# Mutational analysis of a minibinder against a Bacteroidota SseB domain protein

The surface covered by the binder comprised two helical regions, their neighbouring loops and an exposed strand. It belonged to an SseB protein N-terminal domain-containing protein from Bacteroidota, and the binder was a 71-residue miniprotein.

Target sequence: MNSSAHNDIDLLLEKAKSSGRNEDLSALWKAALSLPQWHFITQQTANIEDRKPAVGMVDNKPWVFLFTDRQRAQEYGRTVKDGGFVDESGNVMVISTDTQRAIDYLLALASQGVYGLRFNELNGWFSPIGNLPAIIKHVHKG

Starting binder: MKKKPKLYYEDGRLVLENVKDEEEAKKIVKEYLKKKGLNPLDNPNILINDDGEKFISFIDEDGDFLAFVKI

Co-folded model of the target and the binder:
Amino acid sequence: MNSSAHNDIDLLLEKAKSSGRNEDLSALWKAALSLPQWHFITQQTANIEDRKPAVGMVDNKPWVFLFTDRQRAQEYGRTVKDGGFVDESGNVMVISTDTQRAIDYLLALASQGVYGLRFNELNGWFSPIGNLPAIIKHVHKG
Amino acid sequence: MKKKPKLYYEDGRLVLENVKDEEEAKKIVKEYLKKKGLNPLDNPNILINDDGEKFISFIDEDGDFLAFVKI
């Protein structure tokens, strides 16, 4: 079941990239919003309660990185040289959160100046966080 | 020789060529949409394929996708 959901996101993304059609981008977002959880990577801190989703500068704008499953988060966290995402046991530190709570958190980040979100970095898609309310409205219509 | 930006349909997909960067692309597509009486949000969603080709997607505040443009 989880493996099927993982493949569905990749297939939907590739379809949207190749077709350039709104229907395919819509299907990608519907699938992402249907997930029970979204996943973030975090840097190690002395106090676990201080761990927060990673925000990085890309093109001089702050972006939060998130993932449709834990495996993708772990893979990305291992590839970021000197990023601090790997704990002392060699495991990537992942925060997994109910999708609605993740959305609320992202909107709070936007109010604090975080420009956008990057889903599934290295083979994913990007959105300004401010577009999320419109995207959610779109998905609820259909 | 610098070529002019060119916005056209190819195989049912809107294509924008000869832009120097993403900001110029956003400006041109937003002007096009506004001329059609549409009101896109300021910043698009972005997708990049394996060949490095970039697509931008505009949505309005009512949740209607307005354009999905290859750049």

All structures, and every gain, loss or unchanged result described here, were computed rather than measured.

In the starting model, the binder's third strand paired with the target strand through a backbone hydrogen bond between binder I46 and target F126, while binder I59, F65 and F68 lay against the helical regions. Each candidate was compared with its parent, the best design at that point. Mutations always refer to the binder.

## 1. Candidate K36Q

Variant K36Q behaved in the model as an improved binder. Position 36, in the first helix, made no lasting target contact as either lysine or glutamine. Binder F68 gained a contact with target L25, but the contacts did not explain how removing a charge outside the interface helped. K36Q was carried forward.

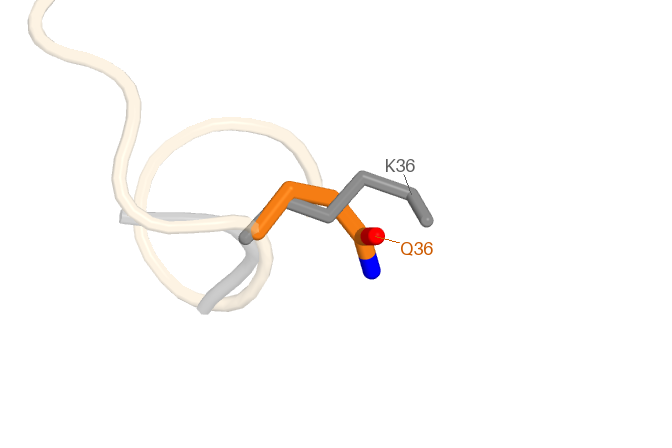
K36Q, with the old side chain in gray and the new in orange; target residues, blue in other close-ups, are too distant to be drawn. Here and below, any dashes link polar atoms that lie close in one sampled model; only those that persist from model to model count as bonds in the text.

## 2. Candidate R13K+N45T+N49K

What R13K+N45T+N49K did, in essence, was greatly reduce predicted binding. In the parent's second strand, R13 had hydrogen-bonded to the backbone of target S18 and S19. In its third, N45 had bonded to target S127 and N49 had rested against target K17. The variant could not be placed reliably, leaving the responsible mutation unidentified.

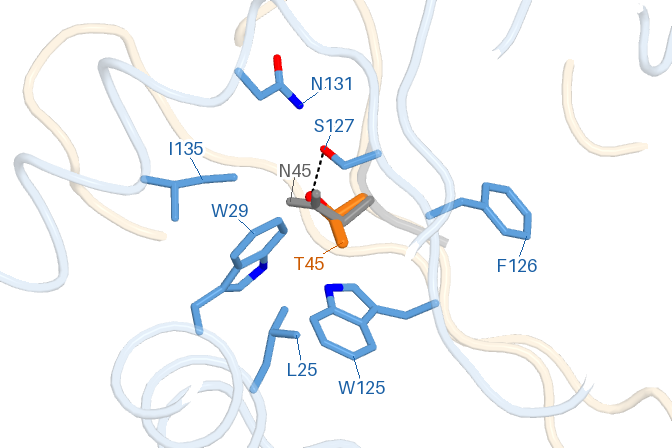
N45T with nearby target residues, including W29, F126, S127 and N131.

## 3. Candidate R13K+I48P

Against the target, R13K+I48P was predicted to be a better binder than the parent. Binder K13 kept the hydrogen bond to target S18 and lay against S19. In the third strand, P48 retained isoleucine's contact with target F126 and added a backbone hydrogen bond to target K17. Binder N45 also gained a bond to target N131, while binder N49 lost contact with target K17.

Proline restricts the backbone and may have held it in a favourable shape, although its effect was not isolated. Both mutations were retained.

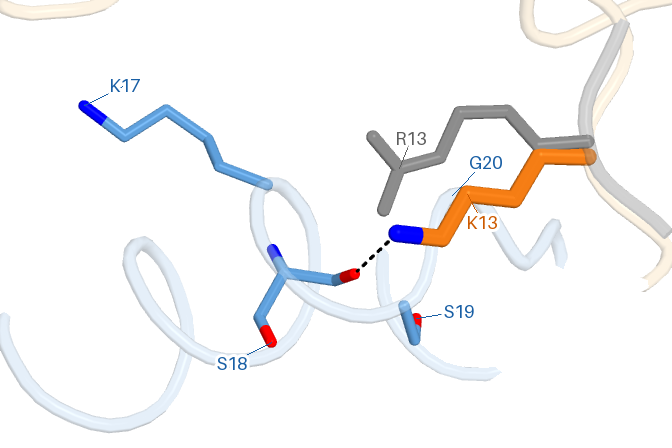
R13K beside target K17, S18, S19 and G20.

## 4. Candidate K13R+E61L

Examined computationally, K13R+E61L appeared to weaken binding. The restored arginine still bonded to target S18 but no longer lay against S19. Binder E61, in a loop, had made a backbone hydrogen bond to target K137, whereas leucine only grazed target A134 and K137. Losing an acidic residue near a lysine may have contributed, but either mutation could have been responsible.

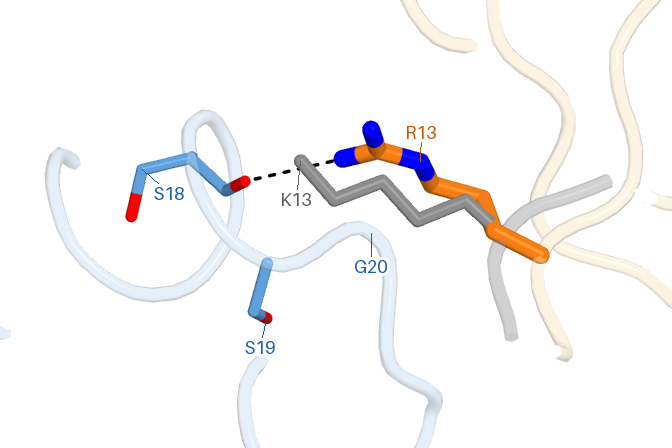
K13R beside target S18, S19 and G20.

## 5. Candidate F55W+I59L+F65H

For F55W+I59L+F65H, the direction of predicted binding was downward. In the fourth strand, W55 kept its contacts with target K17 and G20 and added a bond to the K17 backbone, but L59 held only target I135, losing N131 and A134. In the following loop, H65 stayed near target N22 and hydrogen-bonded to H138, while giving up target L25 and S26. The new polar bonds apparently did not offset the lost packing.

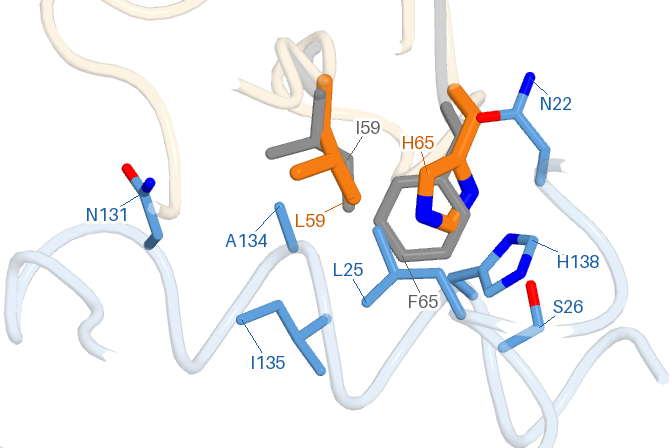
F65H and I59L with target residues including L25, S26, A134, I135 and H138.

## 6. Candidate K13I+L47I+I59T

With K13I+L47I+I59T, the binder was expected to bind much less tightly. Parent L47 had reached from the third strand to target L13, K17, L25 and W125. Isoleucine branches nearer the backbone and may have fitted there poorly, while threonine offered less hydrophobic surface to target A134 and I135. No dependable complex emerged to test these ideas or the effect of K13I.

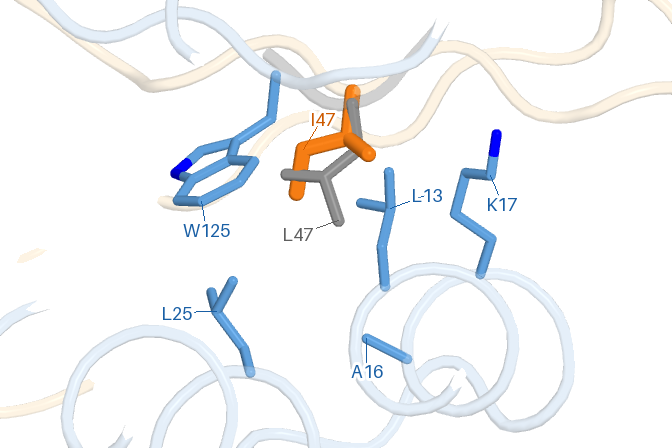
L47I laid onto the parent's pose, among target L13, A16, K17, L25 and W125.

## 7. Candidate N45F+P48G

Variant N45F+P48G behaved as a severely compromised binder in the prediction. Binder F45 exchanged hydrogen bonds to target S127 and N131 for packing against L25, W29, S127 and I135. Binder G48 lost target K17 and F126, bonding instead to the backbone of target G124. Elsewhere, binder N43 gained a bond to target Y115, and binder I59 lost target N131. The added hydrophobic contact may have been outweighed by lost polar bonds or a more flexible strand.

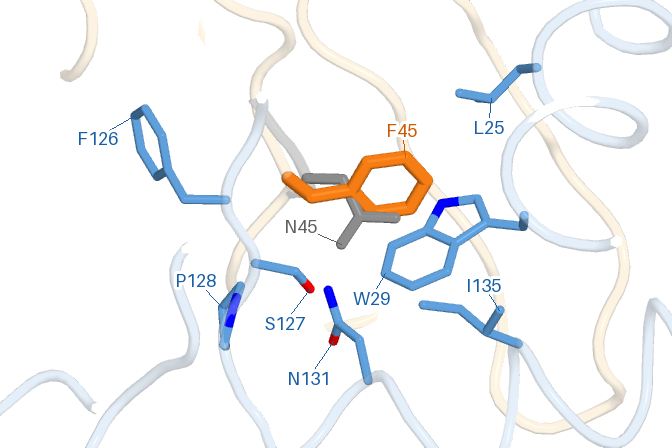
N45F with target residues including L25, W29, S127 and I135.

## 8. Candidate N43H+P48H+F55A

What N43H+P48H+F55A did was sharply lower modelled binding. Binder N43, in the loop before the third strand, had touched target Y115 and P128 and bonded through its backbone to N131. The other mutations removed the proline and phenyl rings from positions that both engaged target K17. The variant's placement was too uncertain to show which change mattered.

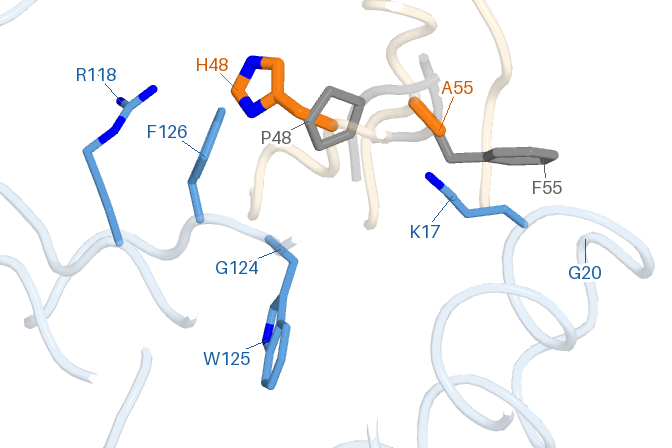
P48H and F55A superimposed on the parent's pose, near target residues including K17, G20 and F126.

## 9. Candidate F55L+F65M

Toward the target, F55L+F65M was computed to be a far worse binder than the parent. Binder L55 kept target K17 but lost G20, and binder M65 lost target S26 and H138 while picking up R21. Packing at binder L47 and I59 also thinned. New salt bridges, from binder E23 to target K61 and binder D62 to target K137, did not rescue the design, suggesting that a flat ring mattered at one or both mutated positions.

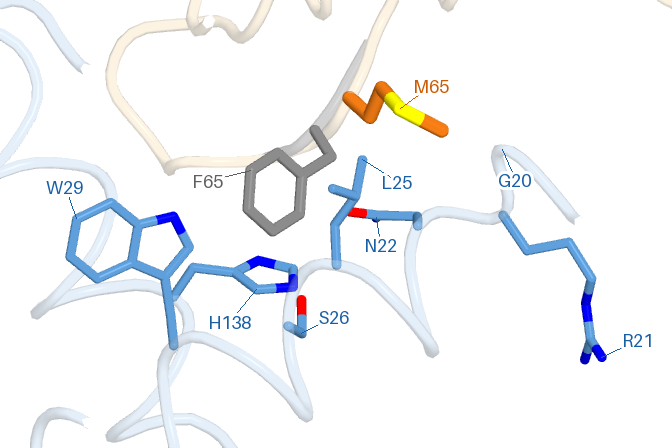
F65M with target residues including R21, N22, L25, S26 and H138.

## 10. Candidate N45A+I59L+D62G

When modelled, N45A+I59L+D62G looked like a major setback for binding. Alanine could not make the side-chain hydrogen bonds available to asparagine near target S127 and N131, and leucine changed the shape presented to target A134 and I135. Glycine may have loosened the loop where binder D62 had made a backbone bond to target K141. Without a credible bound structure, these remained conjectures.

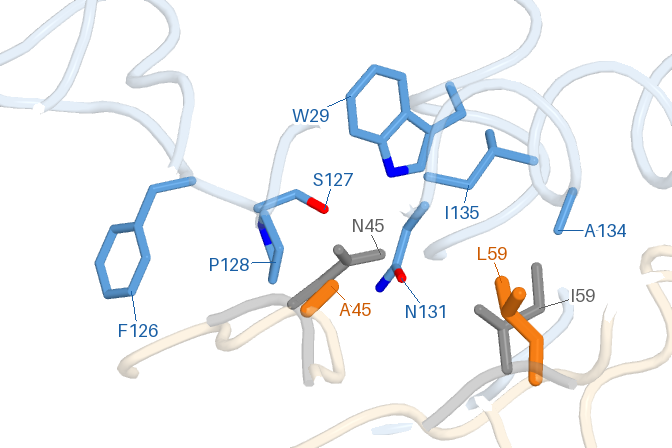
N45A and I59L with target residues including S127, N131, A134 and I135.

## 11. Candidate L47V+P48L+D64R

Predicted binding for L47V+P48L+D64R moved steeply downward. Valine shortened the side chain facing target L13, L25 and W125, and leucine lifted proline's backbone restraint. D64R reversed the charge of a loop residue that had formed a salt bridge with target K141. Each was a plausible liability, but no reliable binding mode was found.

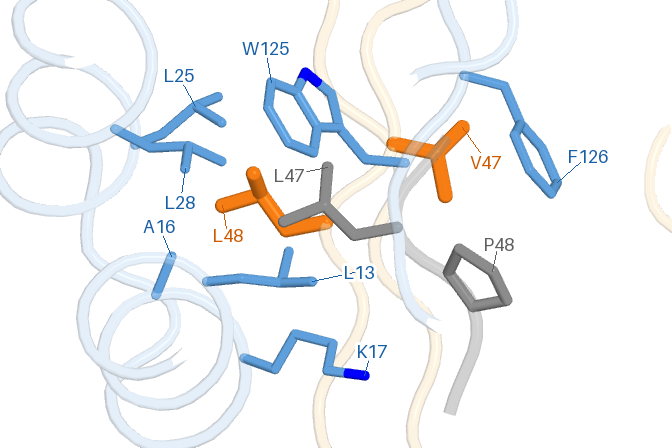
L47V and P48L overlaid on the parent's pose, near target residues including L13, K17, L25, W125 and F126.

## 12. Candidate K13Q+G63V+F68Y

With K13Q+G63V+F68Y, much weaker binding was expected. Binder G63 had made a backbone bond to target H138, in a loop shape that valine might not adopt. F68, in the binder's fifth strand, had covered target A16, G20, R21, N22 and L25, possibly leaving no room for a hydroxyl. K13Q removed a charge beside target S18 and S19. The complex was too poorly defined to separate these effects.

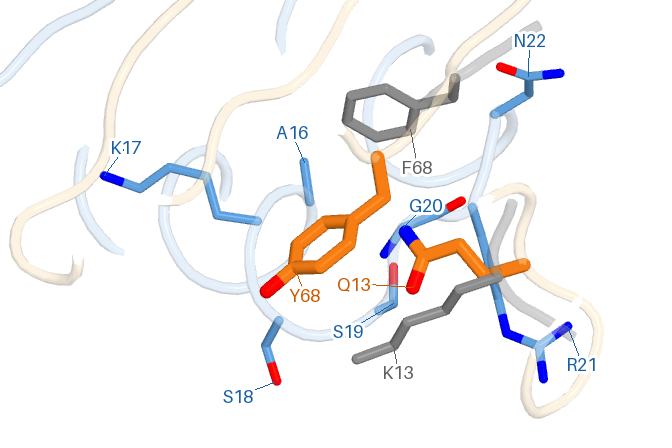
F68Y and K13Q laid onto the parent's pose, beside target A16 through N22.

## 13. Candidate P48F

Variant P48F was modelled as a badly compromised binder. Proline had rested on target F126 with its backbone bonded to target K17, and this mutation alone left the binder without a trustworthy placement. The site may have been unable to accommodate a large aromatic ring.

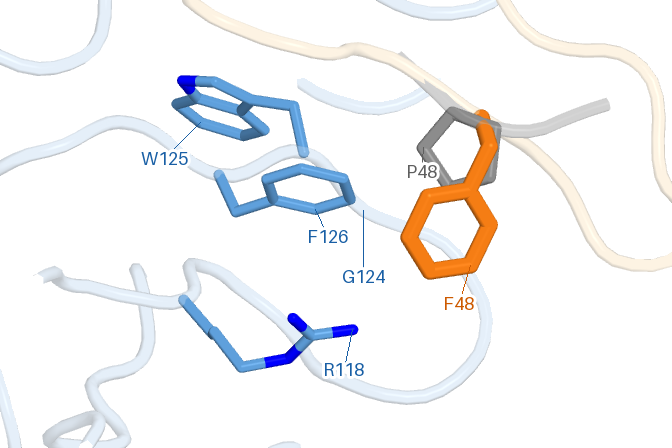
P48F beside target R118, G124, W125 and F126.

## 14. Candidate V15I+N45T+I56L

What V15I+N45T+I56L did was boost predicted binding. Binder T45 kept the hydrogen bond and packing with target S127 but lost the bond to N131, and binder N43 ceased touching target Y115 and P128. Positions 15 and 56, in the second and fourth strands, had no persistent target contact before or after.

The contacts therefore did not explain the gain, which may have come from threonine's preference for strands or from better internal packing. All three mutations were carried forward. With R13K and N45T now both present in improved designs, N49K became the likeliest suspect in candidate 2.

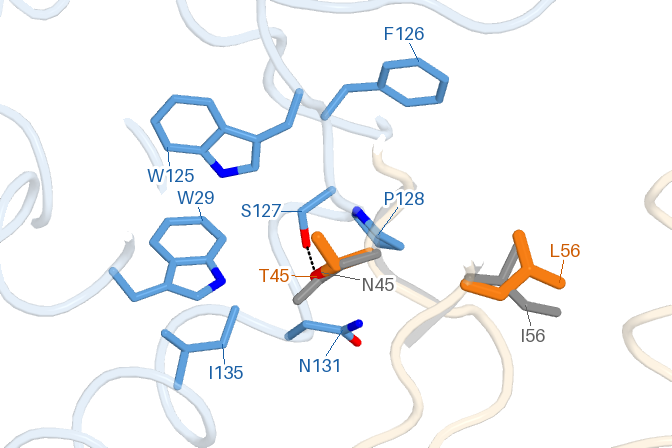
N45T and I56L with target residues including W29, F126, S127 and N131.

## 15. Candidate P48Y+F55A

Against the target, P48Y+F55A was predicted to be a much poorer binder than the new parent. Tyrosine introduced bulk beside target F126, and alanine removed the ring that had covered target K17 and G20. No convincing complex was obtained. The result resembled that of P48F, so the cost of F55A itself remained unknown.

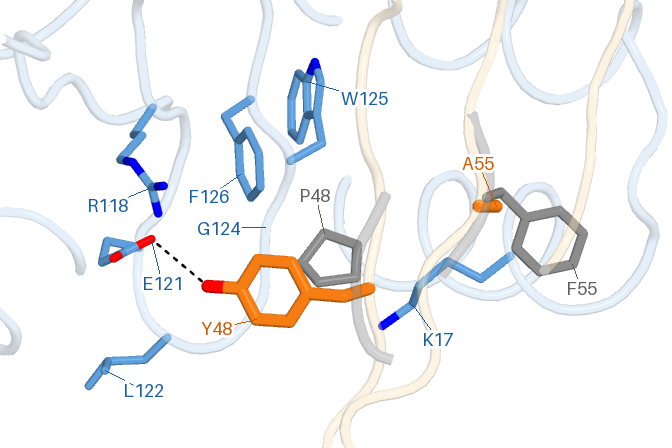
P48Y and F55A with target residues including K17, G124, W125 and F126.

## 16. Candidate F65Y

Checked computationally, F65Y appeared to be a large downgrade in binding. Tyrosine touched target N22, L25, S26 and H138 just as phenylalanine had, and binder N43 even regained target P128. These contacts did not account for the loss. One possibility was that the hydroxyl became partly buried without a hydrogen-bonding partner.

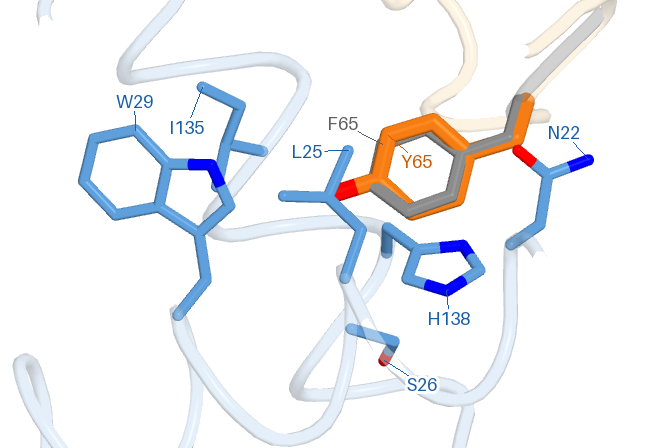
F65Y among target N22, L25, S26, W29, I135 and H138.

## 17. Candidate E61D

For E61D, predicted binding showed no clear movement in either direction. Aspartate preserved both the negative charge and the bond to target K137, which came from the backbone and so presumably tolerated a shorter side chain. The parent was retained.

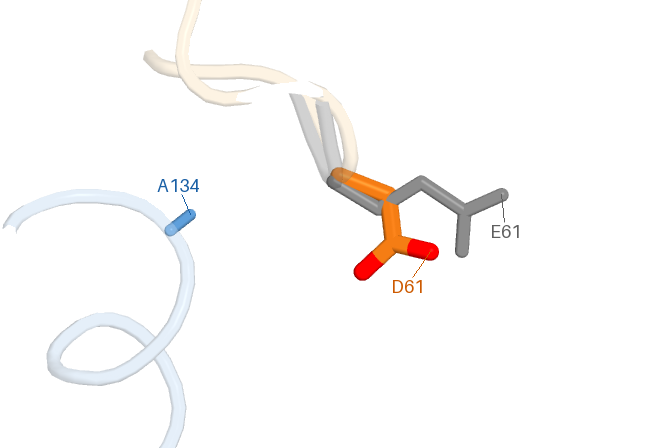
E61D beside target A134.

## 18. Candidate I46L+L47I+F68H

With I46L+L47I+F68H, the binder was expected to bind far less tightly. Binder L46 maintained the strand pairing with target F126, but I47 lost target L13 and W125, and binder P48 lost its bond to target K17. Binder H68 gained a hydrogen bond to target N22 while losing A16. As in candidate 5, a new polar bond seemed a poor exchange for hydrophobic packing, though no mutation was isolated.

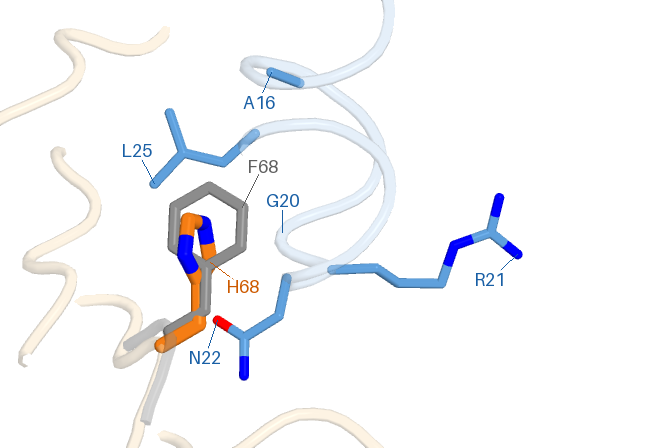
F68H among target A16, G20, R21, N22 and L25.

## The resulting design and the target's preferences

The best design was candidate 14, carrying R13K+V15I+K36Q+N45T+I48P+I56L. It was predicted to bind far better than the starting binder, with a confidently modelled interface.

Final binder: MKKKPKLYYEDGKLILENVKDEEEAKKIVKEYLKKQGLNPLDNPTILPNDDGEKFLSFIDEDGDFLAFVKI

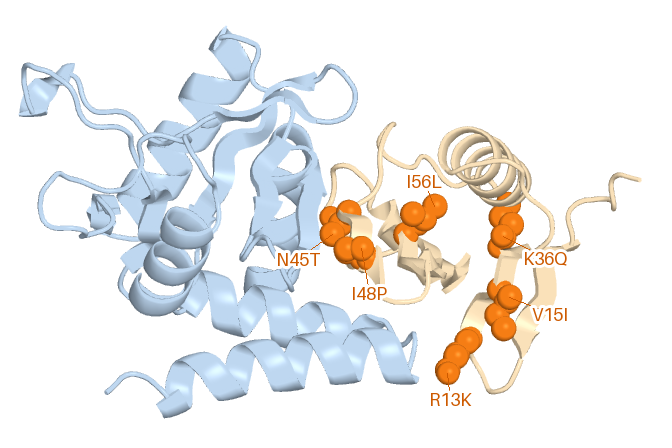
The final complex, with the target in pale blue, the binder in pale orange and side chains that differ from the start as orange spheres.

The predictions favoured a binder whose third strand paired with target F126 through I46. Along that strand they preferred a small hydrogen-bonding residue at 45, facing target S127, leucine at 47, reaching target L13, L25 and W125, and proline at 48. Over the helical regions they favoured isoleucine at binder position 59 and phenylalanine at 55, 65 and 68. At the rim, the best design kept lysine at 13 near target S18, and an acidic loop containing G63 beside target K137, H138 and K141, with either acid tolerated at 61.

The clearest changes to avoid, each tested alone, were phenylalanine at 48 and tyrosine at 65. Less directly, the combined mutations argued against reshaping L47 or I59, placing positive charge near the target's lysines at binder positions 49 or 64, and trading close hydrophobic packing for additional polar bonds.